Designing a minibinder against the transcriptional repressor NrdR

An arginine projects from a loop of NrdR, a transcriptional repressor from the Patescibacteria group, placing a positive charge beside a largely hydrophobic helical surface. A 72-residue minibinder lies across this site on its first and third helices.

Target sequence: MNCPKCHYNNTKVYDTRTTQSGKVTRRRRQCLECKHRFTTVEEVKIFDLMVKKRNGQEVIFSEKKLEQGIRKAFNKRPVDNAKIAKLVQDVIEDVLQASKNPISSVKVGKLVLKNLEKVDKVAFICYSAMFSNFDSVDDFINLVRPKS

Starting binder sequence: HNEMSESTREKFELAIRSLRRMYKKLVKEGNLELAKYLAKIIEKMAKEKSEKKGVELYMEALKYFQKYAENQ

Computed backbone of the complex, before any changes:
Amino acid sequence: MNCPKCHYNNTKVYDTRTTQSGKVTRRRRQCLECKHRFTTVEEVKIFDLMVKKRNGQEVIFSEKKLEQGIRKAFNKRPVDNAKIAKLVQDVIEDVLQASKNPISSVKVGKLVLKNLEKVDKVAFICYSAMFSNFDSVDDFINLVRPKS
Amino acid sequence: HNEMSESTREKFELAIRSLRRMYKKLVKEGNLELAKYLAKIIEKMAKEKSEKKGVELYMEALKYFQKYAENQ
């Protein structure tokens, strides 16, 4: 790991902390040349995950697009950013634990709605409506069903 | 008595538009029993001023659709 201050190519770890989920690890590092201290974050990336849309198109899973859609449902809702950020991470964990590639966009939406209902029911309603360009009644019901 | 805020009403109006689209599809598919129920829920939601009651109406509709789909 290169030092961010002096660019020396060797640093040491003197403290390591992992989240309760085990998916994010924070390491406190010190440069062996200039003694600068800094923190790095290690997390599992979902580089190869594809999402299969209802039209059959496959796209790369984007954490940024997921977060943007969730935050749109919370627009003008009295819910703090920390709760929304935790919700986004909880959905990402659920997507990873589903262990499907490609994962259907309907399944991703069900995971979002499951987590939204616990946080804010108005945001839940908004998200289901925004996502609901459905071609059939069954697609709508499958999306909003709390348990599959 | 807690009336829903203007921004909450906008979100419910988006939900009502989505449900009206679903109603149209149900009628086209000939599923008139479910379409008739949905029309009643849409009417109640459009008149409802309470956030709590509006949420209850929407959640009741979802439960009804879920039970209907399970009986197929």

All structures and binding outcomes here are computed predictions, not measurements. The arginine is the target's R77, and the hydrophobic surface runs from its V122 and I125 to F140 and I141. Each round edits the parent sequence, meaning the best design so far.

Round 1. The edit is M to L at position 22 in helix 1, where methionine rests on target V137 and F140. Incorporating it is predicted to boost affinity, and L22 enters the parent sequence. Leucine meets target F134, S136 and F140, while binder L19 gains F140. Binder S18 reaches target F134 and moves its hydrogen bond from S132 to the A129 backbone. A less flexible side chain may seat the helix better.

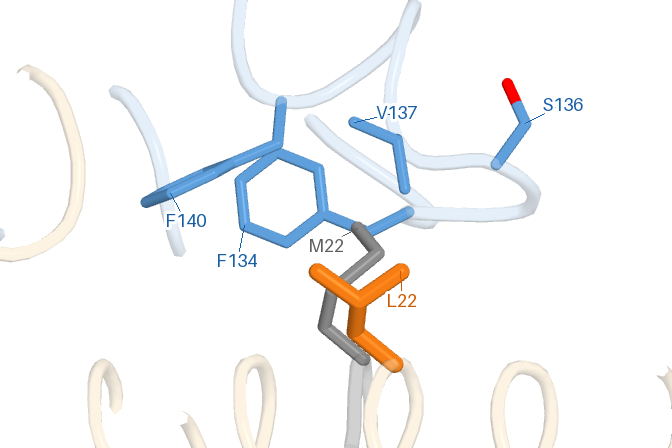
M to L at position 22, with the old side chain gray, the new one orange, and target F134, S136, V137 and F140 blue. Throughout, dashed lines are the polar contacts of just the one model drawn; only those that persist from model to model count as bonds in the text.

Round 2. The edit is E to R at position 51 in helix 3, where glutamate forms a salt bridge with target R77 and touches V122. The computed reading is a probable large loss in affinity, so E51 stays. No reliable pose emerges, likely because two positive charges replace a complementary pair.

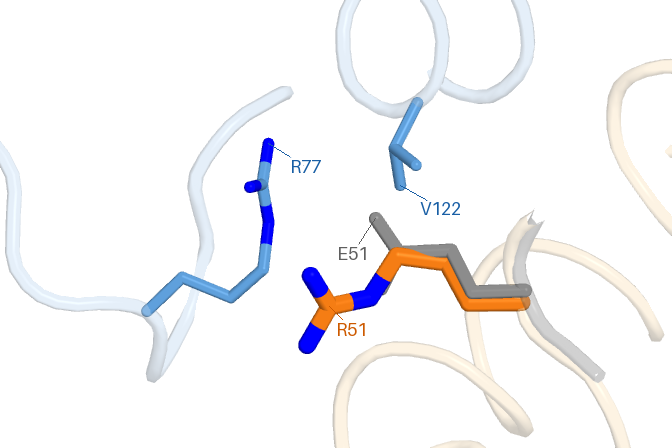
E to R at position 51, beside target R77 and V122.

Round 3. The edit is L to E at position 62 in helix 3, where leucine lies against target F140. The model expects binding to fall sharply, and L62 is kept. The binder cannot be placed with confidence, plausibly because burying a carboxylate against a hydrophobic surface is costly.

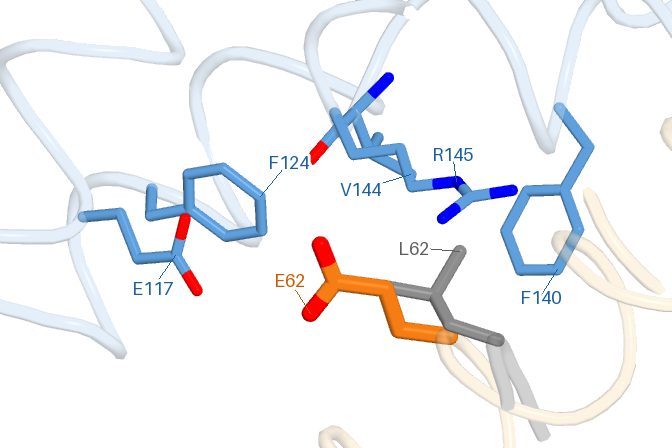
L to E at position 62, laid onto the parent's pose near target F124, F140 and V144.

Round 4. The edit is L to F at position 22, where leucine contacts target F134, S136 and F140. Incorporating it leaves predicted affinity about the same, so L22 remains. Phenylalanine touches target V137 and F140, as methionine did, and binder S18 loses its backbone hydrogen bond. Those contacts therefore do not explain round 1; a hydrophobic group less flexible than methionine may be what counts.

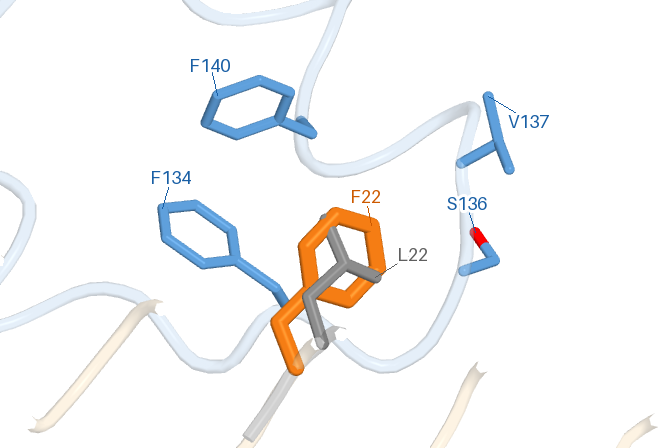
L to F at position 22, among target F134, S136, V137 and F140.

Round 5. The edit is K to G at position 47 in helix 2, where lysine has no lasting target contact. The prediction suggests no real difference, and the parent sequence stands. Glycine also makes no contact, and the small rearrangements elsewhere appear to have no net effect.

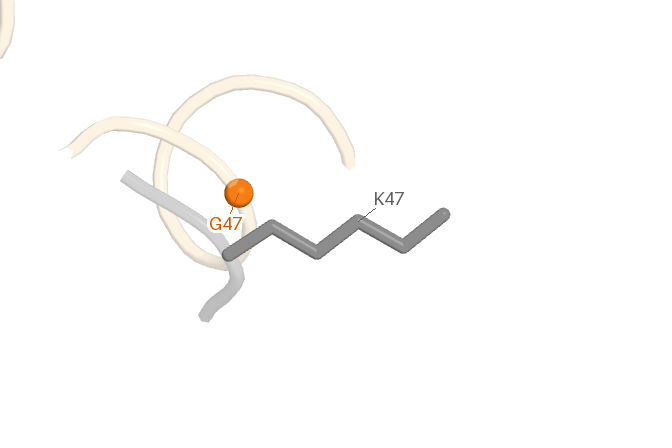
K to G at position 47, with no target residue near enough to draw.

Round 6. The edit is E to K at position 51, the partner of target R77. The model expects binding to fall steeply, and the edit is dropped. No dependable pose is found; lysine presumably repels the arginine that glutamate attracts.

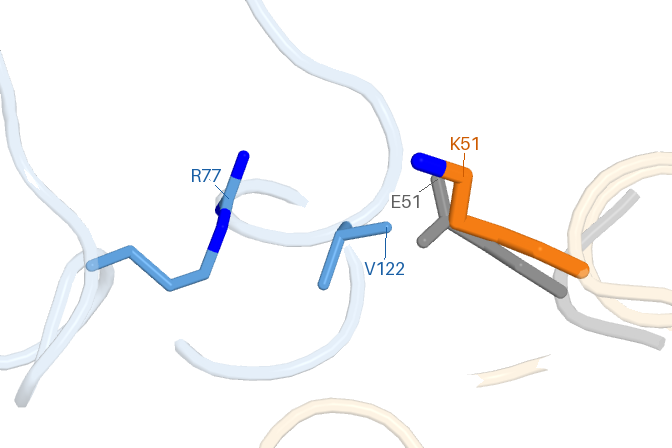
E to K at position 51, beside target R77 and V122.

Round 7. The edits are E to V at position 51 and L to F at position 62, replacing residues that contact target R77 and V122, and F140, respectively. Incorporating both is predicted to reduce affinity greatly, and neither is kept. Valine only grazes target V122, phenylalanine meets L113, F124 and V144, and the binder shifts, losing contacts from its S18 and L19. The missing salt bridge, the larger ring or both could be responsible.

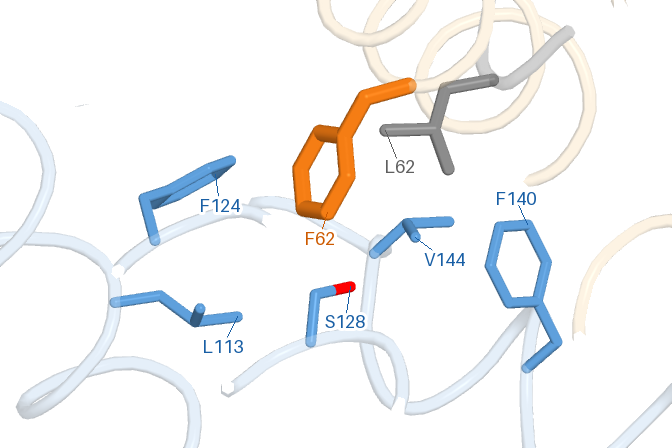
L to F at position 62, near target L113, F124, F140 and V144.

Round 8. The edit is F to M at position 65 in helix 3, where the ring covers target V137, F140 and I141. The computed reading is probably no real difference, so F65 stays. Methionine retains target F140 and I141, suggesting that this position does not require an aromatic ring.

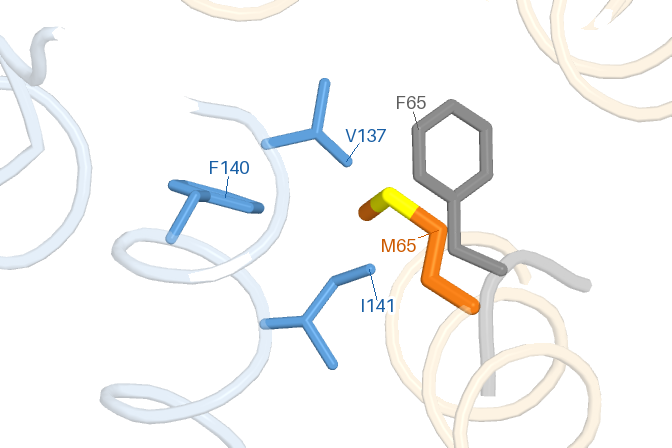
F to M at position 65, with target V137, F140 and I141.

Round 9. The edits are L to W at position 19 in helix 1 and V to Q at position 55 in helix 3. Leucine touches target F140, and valine touches target K121 and I125. The model expects binding to fall heavily, and both are discarded. No convincing pose remains. Tryptophan may crowd the interface, or glutamine may bury a polar group, but their effects cannot be separated.

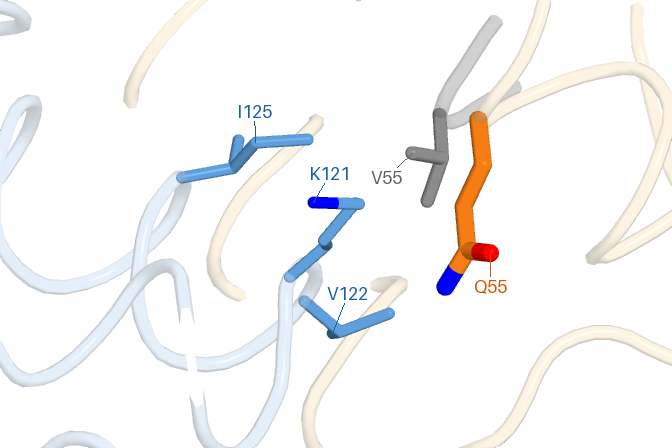
V to Q at position 55, laid onto the parent's pose near target K121, V122 and I125.

Round 10. The edits are K to L at position 25, which touches target D135 from helix 1, and E to M at position 51, which pairs with target R77. Incorporating them is predicted to reduce affinity severely, leaving the parent sequence unchanged. The binder's placement becomes uncertain. Loss of the salt bridge fits the earlier rounds, although removing a lysine near an aspartate may contribute.

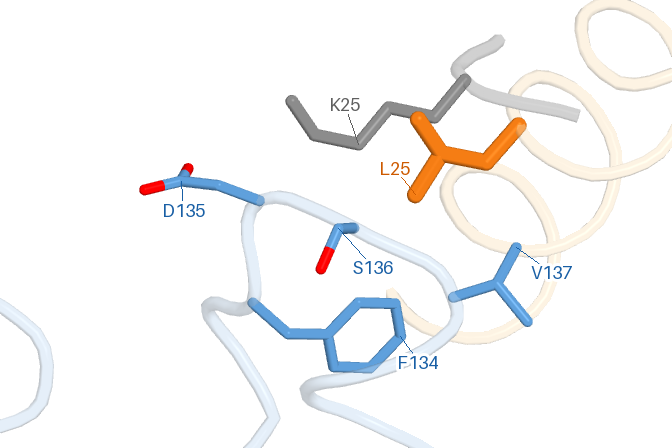
K to L at position 25, near target F134, D135, S136 and V137.

Round 11. The edits are M to F at position 59 and A to K at position 69, both in helix 3. Methionine contacts target K121 and F124, while alanine just brushes target I141. The prediction is a probable gain in affinity, and both join the parent sequence. F59 adds target E117 and I125 to the old contacts, and K69 lies along target I141 and forms a salt bridge with D138. Broader packing and the new charge pair could each help.

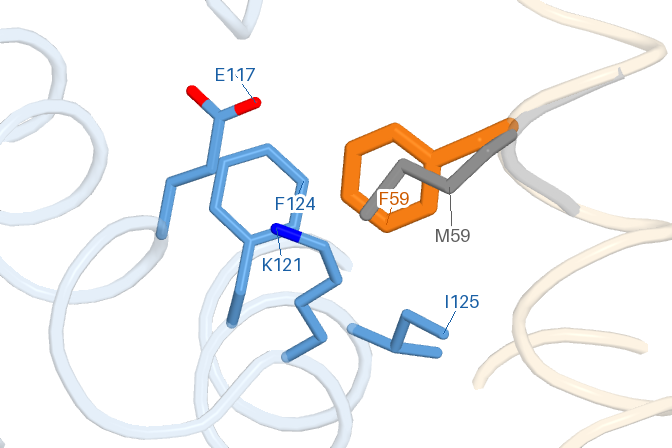
M to F at position 59, among target E117, K121, F124 and I125.

Round 12. The edit is Q to K at position 66 in helix 3, where glutamine touches target I141 and hydrogen bonds to its backbone. The model expects binding to hold, so Q66 stays. Lysine rests against target I141 and P146, perhaps offsetting the lost bond.

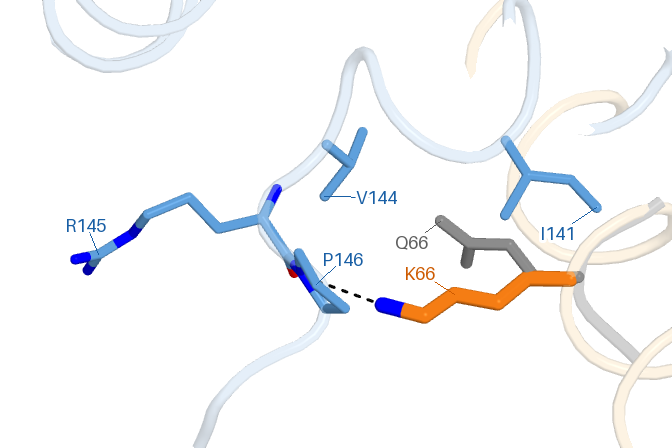
Q to K at position 66, near target I141, V144, R145 and P146.

Round 13. The edit is Y to W at position 68 in helix 3, where tyrosine makes no consistent target contact. Incorporating it is predicted to boost affinity, and W68 is carried forward. The larger ring reaches target V137, probably burying more hydrophobic surface.

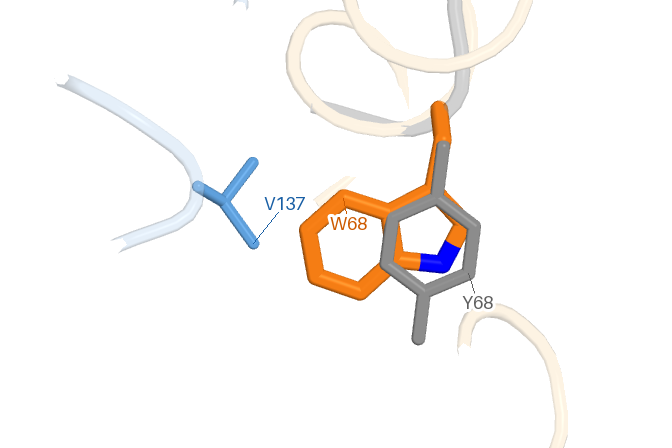
Y to W at position 68, beside target V137.

Round 14. The edit is E to S at position 51, where glutamate still meets target R77 and V122. The computed reading is a probable large loss, and E51 is retained. Serine falls short of the target, and binder T8 and K11 also lose hold of R77. Since serine is neutral, repulsion alone cannot explain this position; glutamate may hold the arginine in place for its other partners.

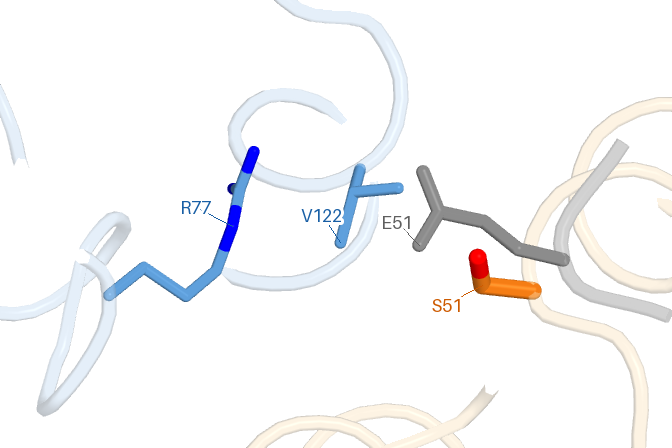
E to S at position 51, beside target R77 and V122.

Round 15. The edit is again Q to K at position 66, where glutamine now bonds to the backbones of target I141 and V144 and touches P146. The model expects binding to hold, and the parent sequence stands. Lysine keeps only its packing against target I141, so those hydrogen bonds seem to add little.

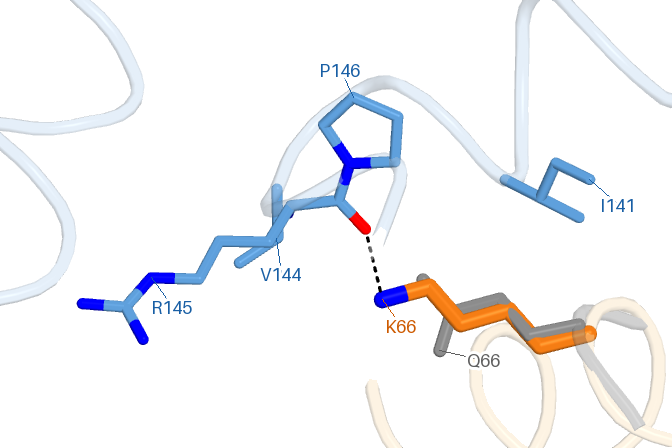
Q to K at position 66, with target I141, V144, R145 and P146.

Round 16. The edit is E to I at position 3, a loop residue without a regular target partner. Incorporating it is not expected to alter affinity, and it is left out. Isoleucine finds no partner either, presumably because it lies outside the interface.

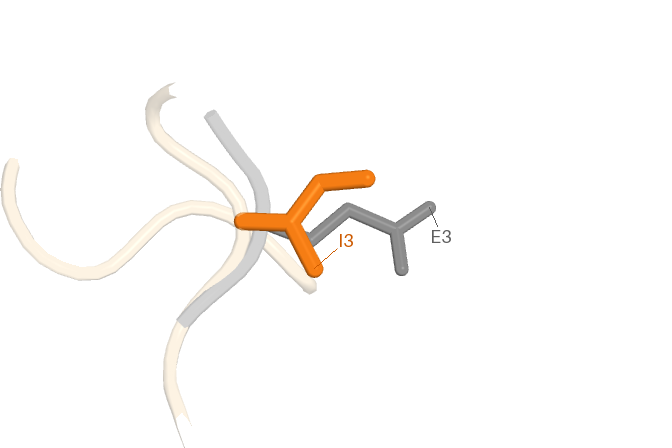
E to I at position 3, with no target residue near enough to draw.

Round 17. The edit is L to K at position 14 in helix 1, where leucine lightly touches target C126, A129 and M130. The prediction is a probable large loss in affinity, so L14 stays. Lysine contacts target A129. Binder S7 and S18 gain hydrogen bonds, but T8 loses its bond to target R77, and K11 its bond to the target's A73 backbone. A charge on this nonpolar patch may unsettle the helix.

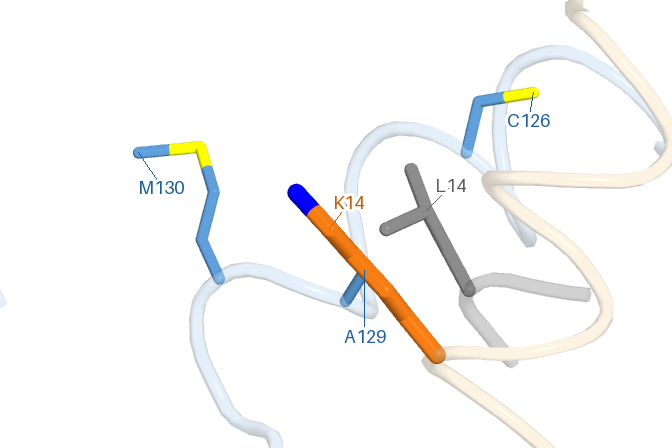
L to K at position 14, near target C126, A129 and M130.

The best design comes from round 13 and carries L22, F59, W68 and K69. It is predicted to bind far better than the start, with a confidently modelled interface.

Final binder sequence: HNEMSESTREKFELAIRSLRRLYKKLVKEGNLELAKYLAKIIEKMAKEKSEKKGVELYFEALKYFQKWKENQ

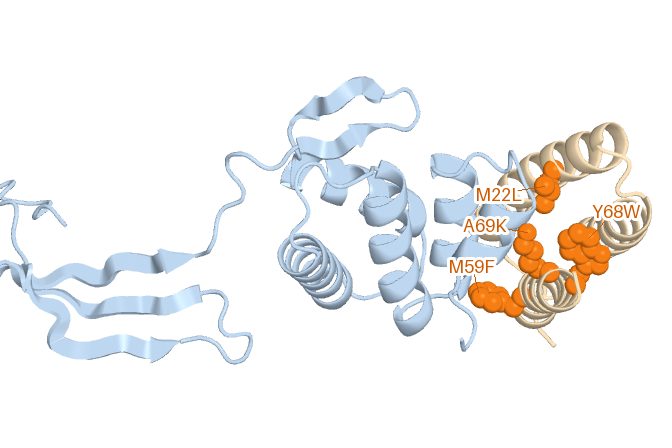
The final complex, with the target pale blue, the binder pale orange, and side chains that differ from the start as orange spheres.

The predictions favor a binder with glutamate at position 51 facing target R77, supported by binder T8 and K11. Along the hydrophobic surface they favor nonpolar side chains: leucine at 14 and 62, leucine or phenylalanine at 22, phenylalanine or methionine at 65, and tryptophan at 68. On the evidence of paired edits only, they also favor keeping L19 and V55, and combining F59 with a K69 that reaches target D138. Positions 3, 47 and 66 tolerate the edits tried. The changes to avoid, by these predictions, are a positive or neutral replacement for E51 and a charged side chain on the nonpolar surface at 14 or 62.